# Nanobody mutations against a bacterial plasmid stabilization system protein

Target, a bacterial plasmid stabilization system protein: MELVWSSAFSRKLKRLLRQNPQMKTQIEQTLEQLAIDPFDPKLGTHKLKGDLADCWSCSINYSDRIVFQFVENPETAEEILLLTLGSHDEVY

Starting nanobody, numbered sequentially along the chain: QLQLVESGGGLVQAGGSLRLSCTASGSTDVMGWFRQGPGKEREFVAVIYVEFGFTYYVDSVKGRFTISRDNAKNTLYLQMNSLKSEDTAVYYCAARPIGSRRYDYWGKGTRVTVSS

All structures and binding effects came from computational prediction, and none was measured.

## 1. F54→T

Introduced into the starting binder, F54→T was a large setback for predicted binding. F54 had rested against target W5, L13, K24, I27, E28 and L31, a mostly hydrophobic patch. The mutant could not be placed reliably. Threonine was probably too short and polar for this surface.

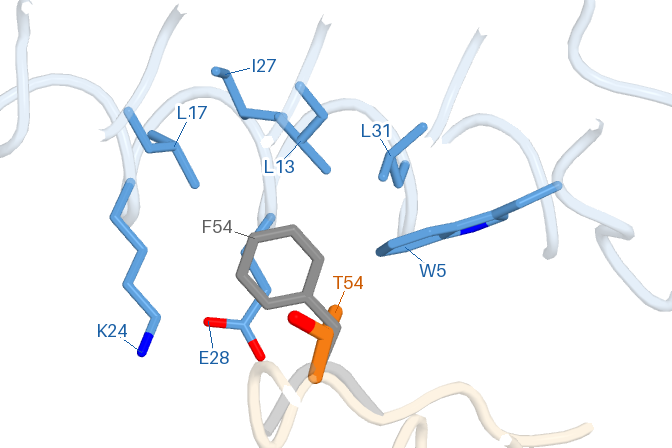
F54→T laid onto the parent's pose near target W5, L13, I27 and L31, with the old side chain gray, the new one orange and target residues blue. The close-ups each come from a single predicted structure, whose polar contacts are dashed; the description keeps to bonds found in a majority of the models.

## 2. I98→A

Once I98→A was made, the modelled interaction was severely undermined. I98 had packed against target W5 and S10, and no dependable pose emerged with alanine. A lone methyl group likely covered too little of the tryptophan.

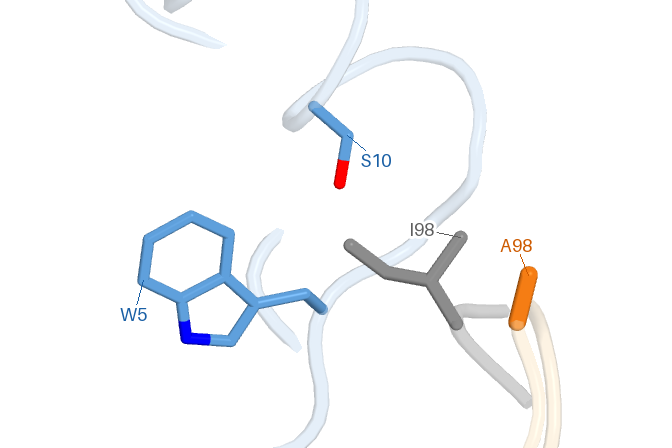
I98→A beside target W5 and S10.

## 3. Y49→D and Y103→L

The pair Y49→D and Y103→L was predicted to be strongly affinity-reducing. Y49 had hydrogen-bonded to the backbone of target L3 and W5 and leaned on W5, while binder Y103 had packed against and hydrogen-bonded to target E2. The mutant's placement was uncertain, and either lost tyrosine could have been responsible.

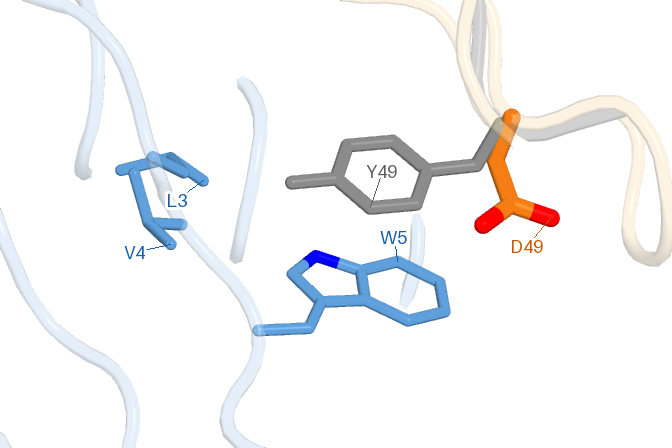
Y49→D laid onto the parent's pose, with target L3, V4 and W5.

## 4. R96→M

The binder bearing R96→M fell far below the parent in predicted binding. R96 had formed a salt bridge with target E2, a hydrogen bond to the L3 backbone and a contact with V4. No convincing complex was found, plausibly because methionine offered neither the charge nor the hydrogen-bond donors.

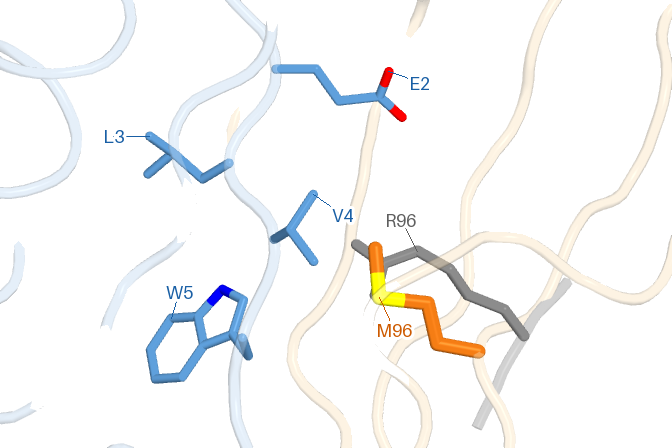
R96→M with target E2, L3, V4 and W5.

## 5. R101→Y

With R101→Y in place, computed binding was weaker than for the parent. R101 had touched target V71, made hydrogen bonds involving backbone with E72 and N73, and formed a salt bridge with E79. A rigid, neutral ring may have suited this region poorly, though the pose was too uncertain to tell.

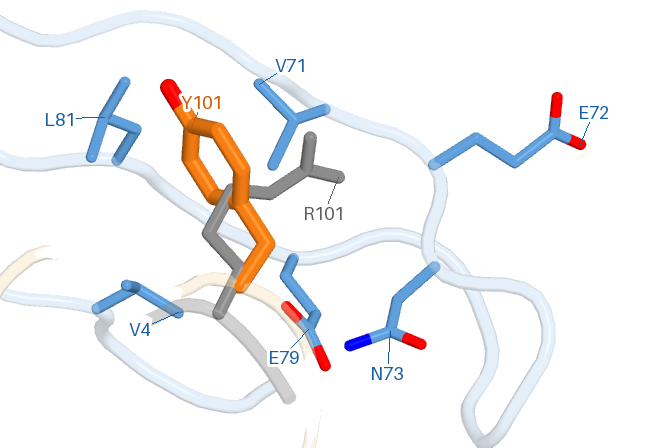
R101→Y near target V71, E72, N73 and E79.

## 6. Y56→W and I98→M

The model indicated that Y56→W with I98→M left the interface about as strong as before, and the parent was retained. Binder W56 kept target L31 and E32 but lost the tyrosine's L3 contact and W5 hydrogen bond. Binder M98 kept target W5 but not S10, suggesting that a larger hydrophobic residue could serve where alanine had not. Other losses included the salt bridge from binder R96 to target E2, so the contacts did not explain the even result.

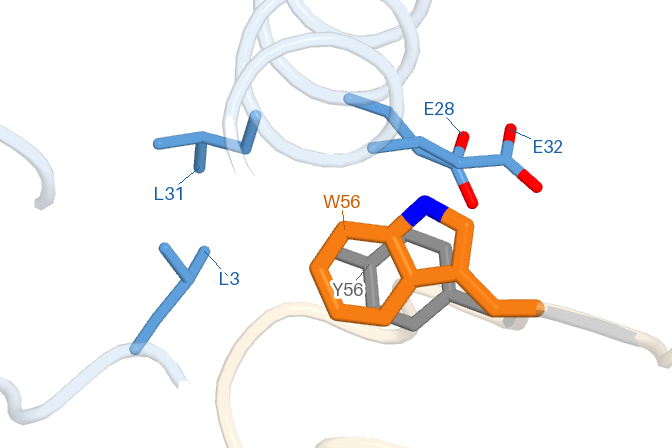
Y56→W with the parent laid onto the mutant's pose, near target L3, E28, L31 and E32.

## 7. Y103→T

Introduced alone, Y103→T was a setback for predicted binding. The tyrosine had lain against target E2 and hydrogen-bonded to it, whereas the mutant had no trustworthy pose. Threonine also carries a hydroxyl, but presumably could not reach as far.

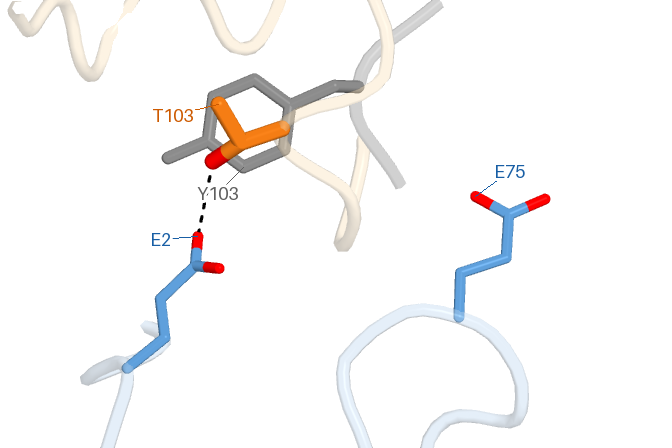
Y103→T with target E2 and E75.

## 8. F52→I and G99→D

Once F52→I and G99→D were made, the computed interaction was weakened. I52 retained target W5 and a backbone hydrogen bond to K24, but gave up the ring's packing on L13, K14 and L17. Binder G99 had bonded backbone to backbone with target W5, while D99 only grazed target V4 and W5. Either loss may have mattered.

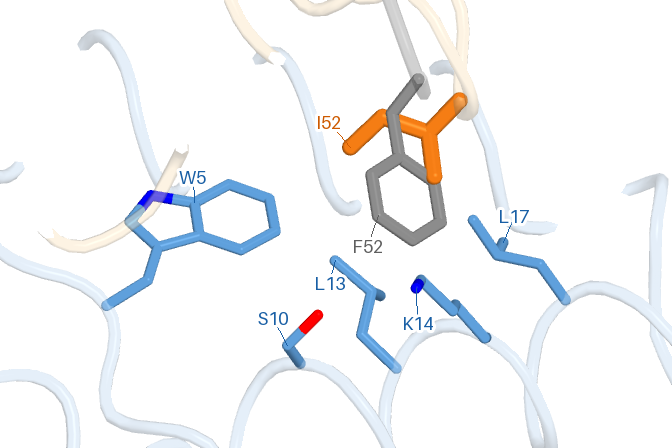
F52→I among target W5, L13, K14 and L17.

## 9. Y49→F

Y49→F was predicted to be affinity-reducing. Phenylalanine preserved the ring that had packed on target W5, yet the complex could not be modelled confidently. Only the hydroxyl was removed, so the hydrogen bonds to the target's L3 and W5 backbone probably helped hold the parent's pose.

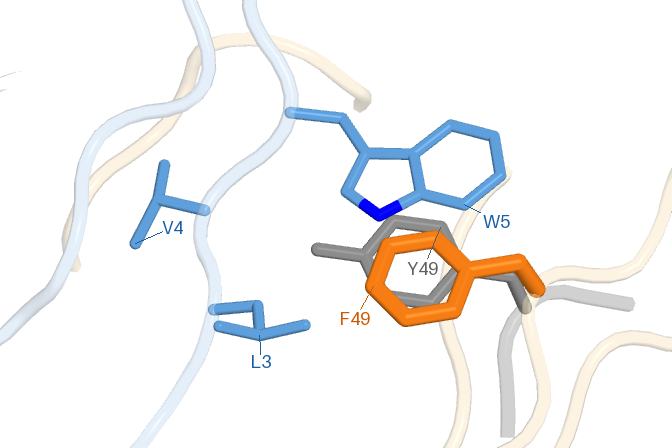
Y49→F beside target L3, V4 and W5.

## 10. F54→L and R101→D

The binder bearing F54→L and R101→D outperformed the parent in predicted binding and became the new parent. The pose shifted, and L54 kept only target I27 and E28 from the phenylalanine's patch. D101 left the arginine's partners around target E79, instead packing on S6 and hydrogen-bonding to the S7 backbone.

Binder V30, F34 and F44 gained contacts with target W5, E2 and A35, respectively. Binder Y49 lost its bond to target L3, and binder F52 left target W5 and L13. The gain may have come from the rearrangement as a whole, and neither mutation was tested alone.

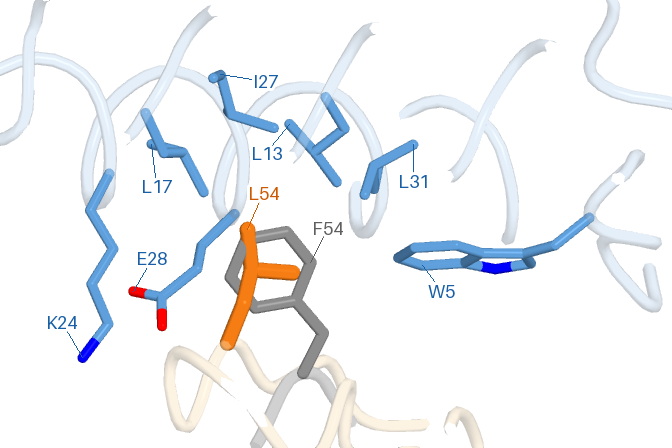
F54→L near target W5, L13, I27 and E28.

## 11. G53→D

With G53→D in place, predicted binding was stronger than for the parent, and the mutation was carried forward. Glycine had only brushed target K24 and E28, whereas D53 made a backbone hydrogen bond to K24. Aspartate may have steadied the loop or complemented the lysine's charge, although no salt bridge appeared.

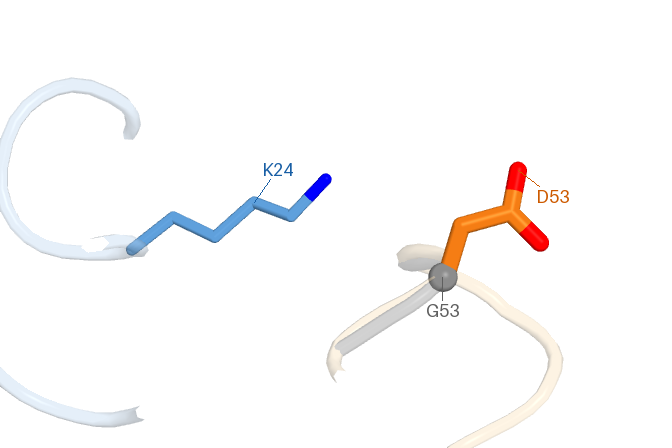
G53→D beside target K24.

## 12. V30→L

According to the model, V30→L strengthened the interface, and this mutant became the parent. Both side chains packed on target W5. Binder E51 lost its contact with target K14, and binder R96 lost packing on target W5 and a bond to the S6 backbone. Leucine's extra reach perhaps fitted the tryptophan better, but the contacts alone did not account for the gain.

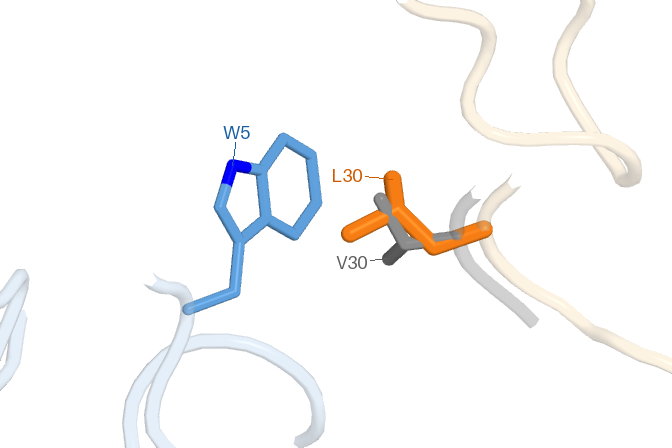
V30→L beside target W5.

## 13. F52→Y

Introduced into this parent, F52→Y set predicted binding back. F52 had packed on target K14, L17 and R18, with a backbone hydrogen bond to K24. Tyrosine kept all but R18 and added a bond to the K14 backbone. Binder E51 and L54 gained target K14 and L13, respectively, but E51 lost its salt bridge to target R18. Disengaging that arginine seemed to outweigh the additions.

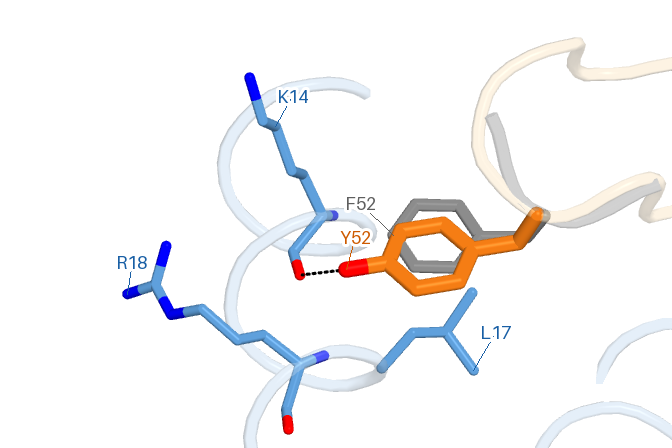
F52→Y with target K14, L17 and R18.

## 14. F52→L and Y56→H

Once F52→L and Y56→H were made, the modelled interaction was badly undermined. F52 had covered target K14, L17 and R18, and binder Y56 had packed on target L3, W5, L31 and E32 while hydrogen-bonding to W5. No reliable pose remained. Both replacements were smaller and may have left these surfaces poorly covered.

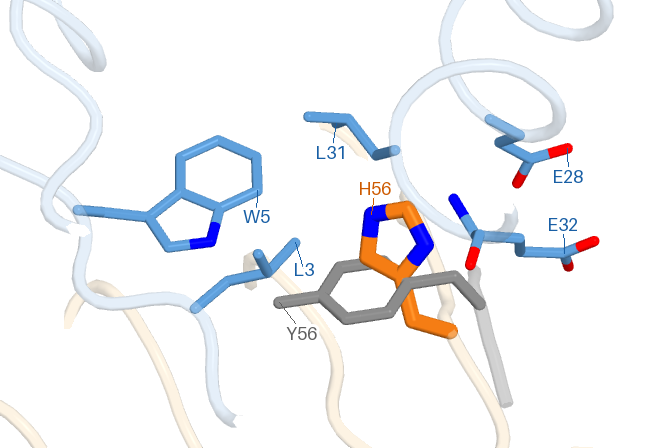
Y56→H among target L3, W5, L31 and E32.

## 15. D53→N and R102→L

Together, D53→N and R102→L were computed to be affinity-reducing. N53 preserved the backbone hydrogen bond to target K24. Binder R102 had packed on target V4 and formed a salt bridge with E79, whereas leucine scarcely reached V4. The lost bridge was a plausible cause, but could not be separated from the loss of charge at position 53.

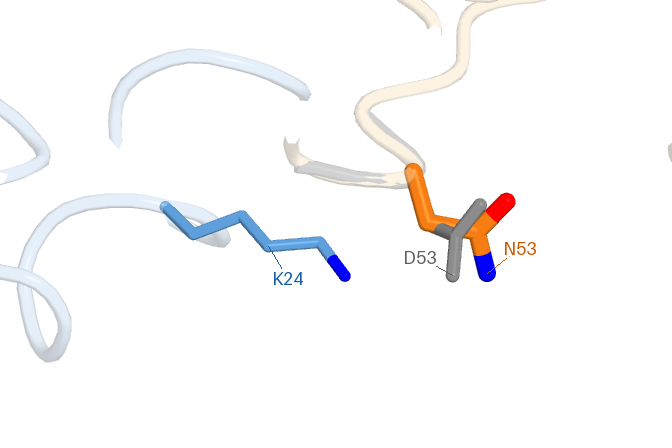
D53→N beside target K24.

## 16. L30→F

The binder bearing L30→F greatly underperformed the parent in predicted binding. Like leucine, the ring packed on target W5, but binder F44 lost target M1, and binder Y57 lost its backbone hydrogen bond to target E32. The added bulk may have levered other parts of the interface apart.

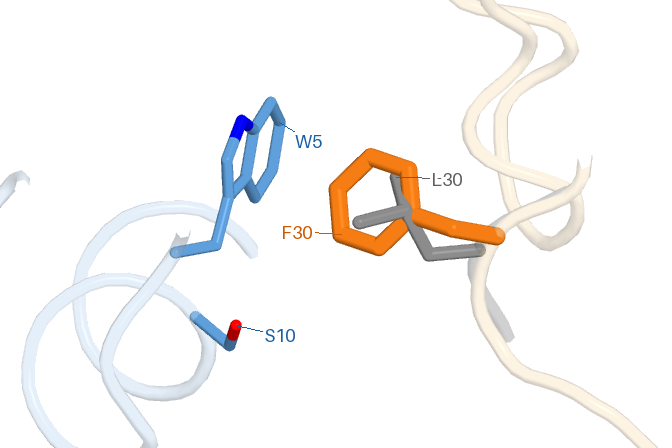
L30→F with target W5 and S10.

## 17. F52→L and D101→I

With F52→L and D101→I in place, binding was expected to be weaker than for the parent. L52 kept target K14 and K24 but traded L17 and R18 for L13. Binder I101 touched target V4 in place of the aspartate's S6 contact and S7 hydrogen bond. Among other shifts, binder Y56 lost its hydrogen bond to target W5. Reduced helix coverage and lost polar contacts could both have contributed.

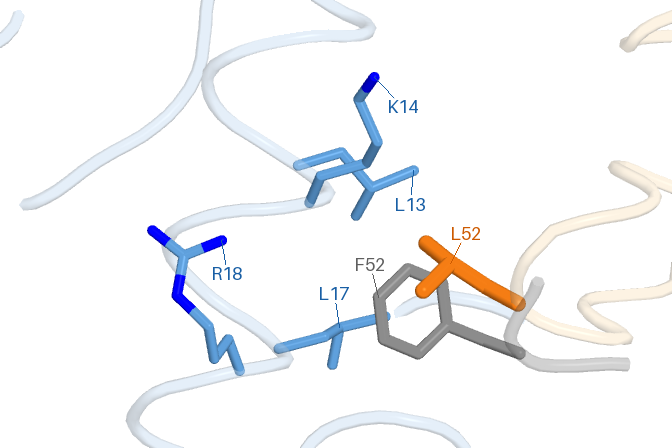
F52→L among target L13, K14, L17 and R18.

## Final design and what the predictions favored

The best design was mutant 12, carrying V30→L, G53→D, F54→L and R101→D. Its predicted binding was far better than that of the starting nanobody, with moderate confidence in the interface.

Final sequence: QLQLVESGGGLVQAGGSLRLSCTASGSTDLMGWFRQGPGKEREFVAVIYVEFDLTYYVDSVKGRFTISRDNAKNTLYLQMNSLKSEDTAVYYCAARPIGSDRYDYWGKGTRVTVSS

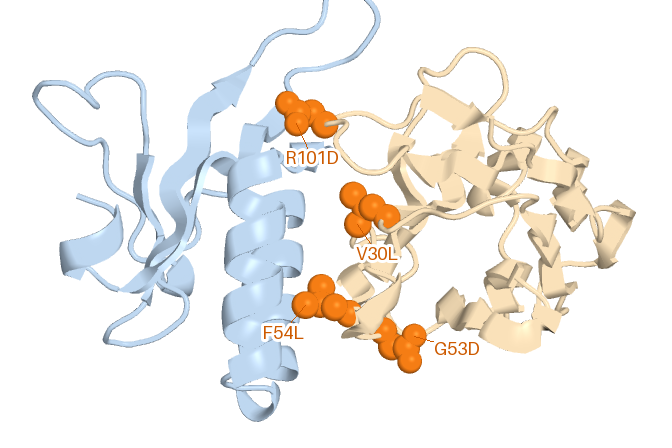
The final complex, with the target pale blue, the binder pale orange and side chains differing from the start as orange spheres.

The predictions favored hydrophobic cover around target W5, supplied by binder L30, Y49 and Y56. Size appeared to matter at position 30, where leucine beat both valine and phenylalanine. Along the target helices, the preferred binder had phenylalanine at 52 against K14, L17 and R18, aspartate at 53 beside K24, and a hydrophobic residue at 54 against I27 and E28.

Polar contacts surrounded this core. Binder E51, K62 and R102 formed salt bridges with target R18, E32 and E79, respectively. Binder R96 hydrogen-bonded to target W5 and S10, and binder G99 and D101 to target S7.

In the final pose, the predictions argued against a bulky ring at binder position 30 or an added hydroxyl at 52. Aliphatic residues at 52, 101 and 102, aspartate at 99 and histidine at 56 also fared poorly, though only in double mutants. In the starting pose, the predictions disfavored small residues at 54, 98 and 103, tyrosine at 101, and removal of the Y49 hydroxyl or the R96 guanidinium group.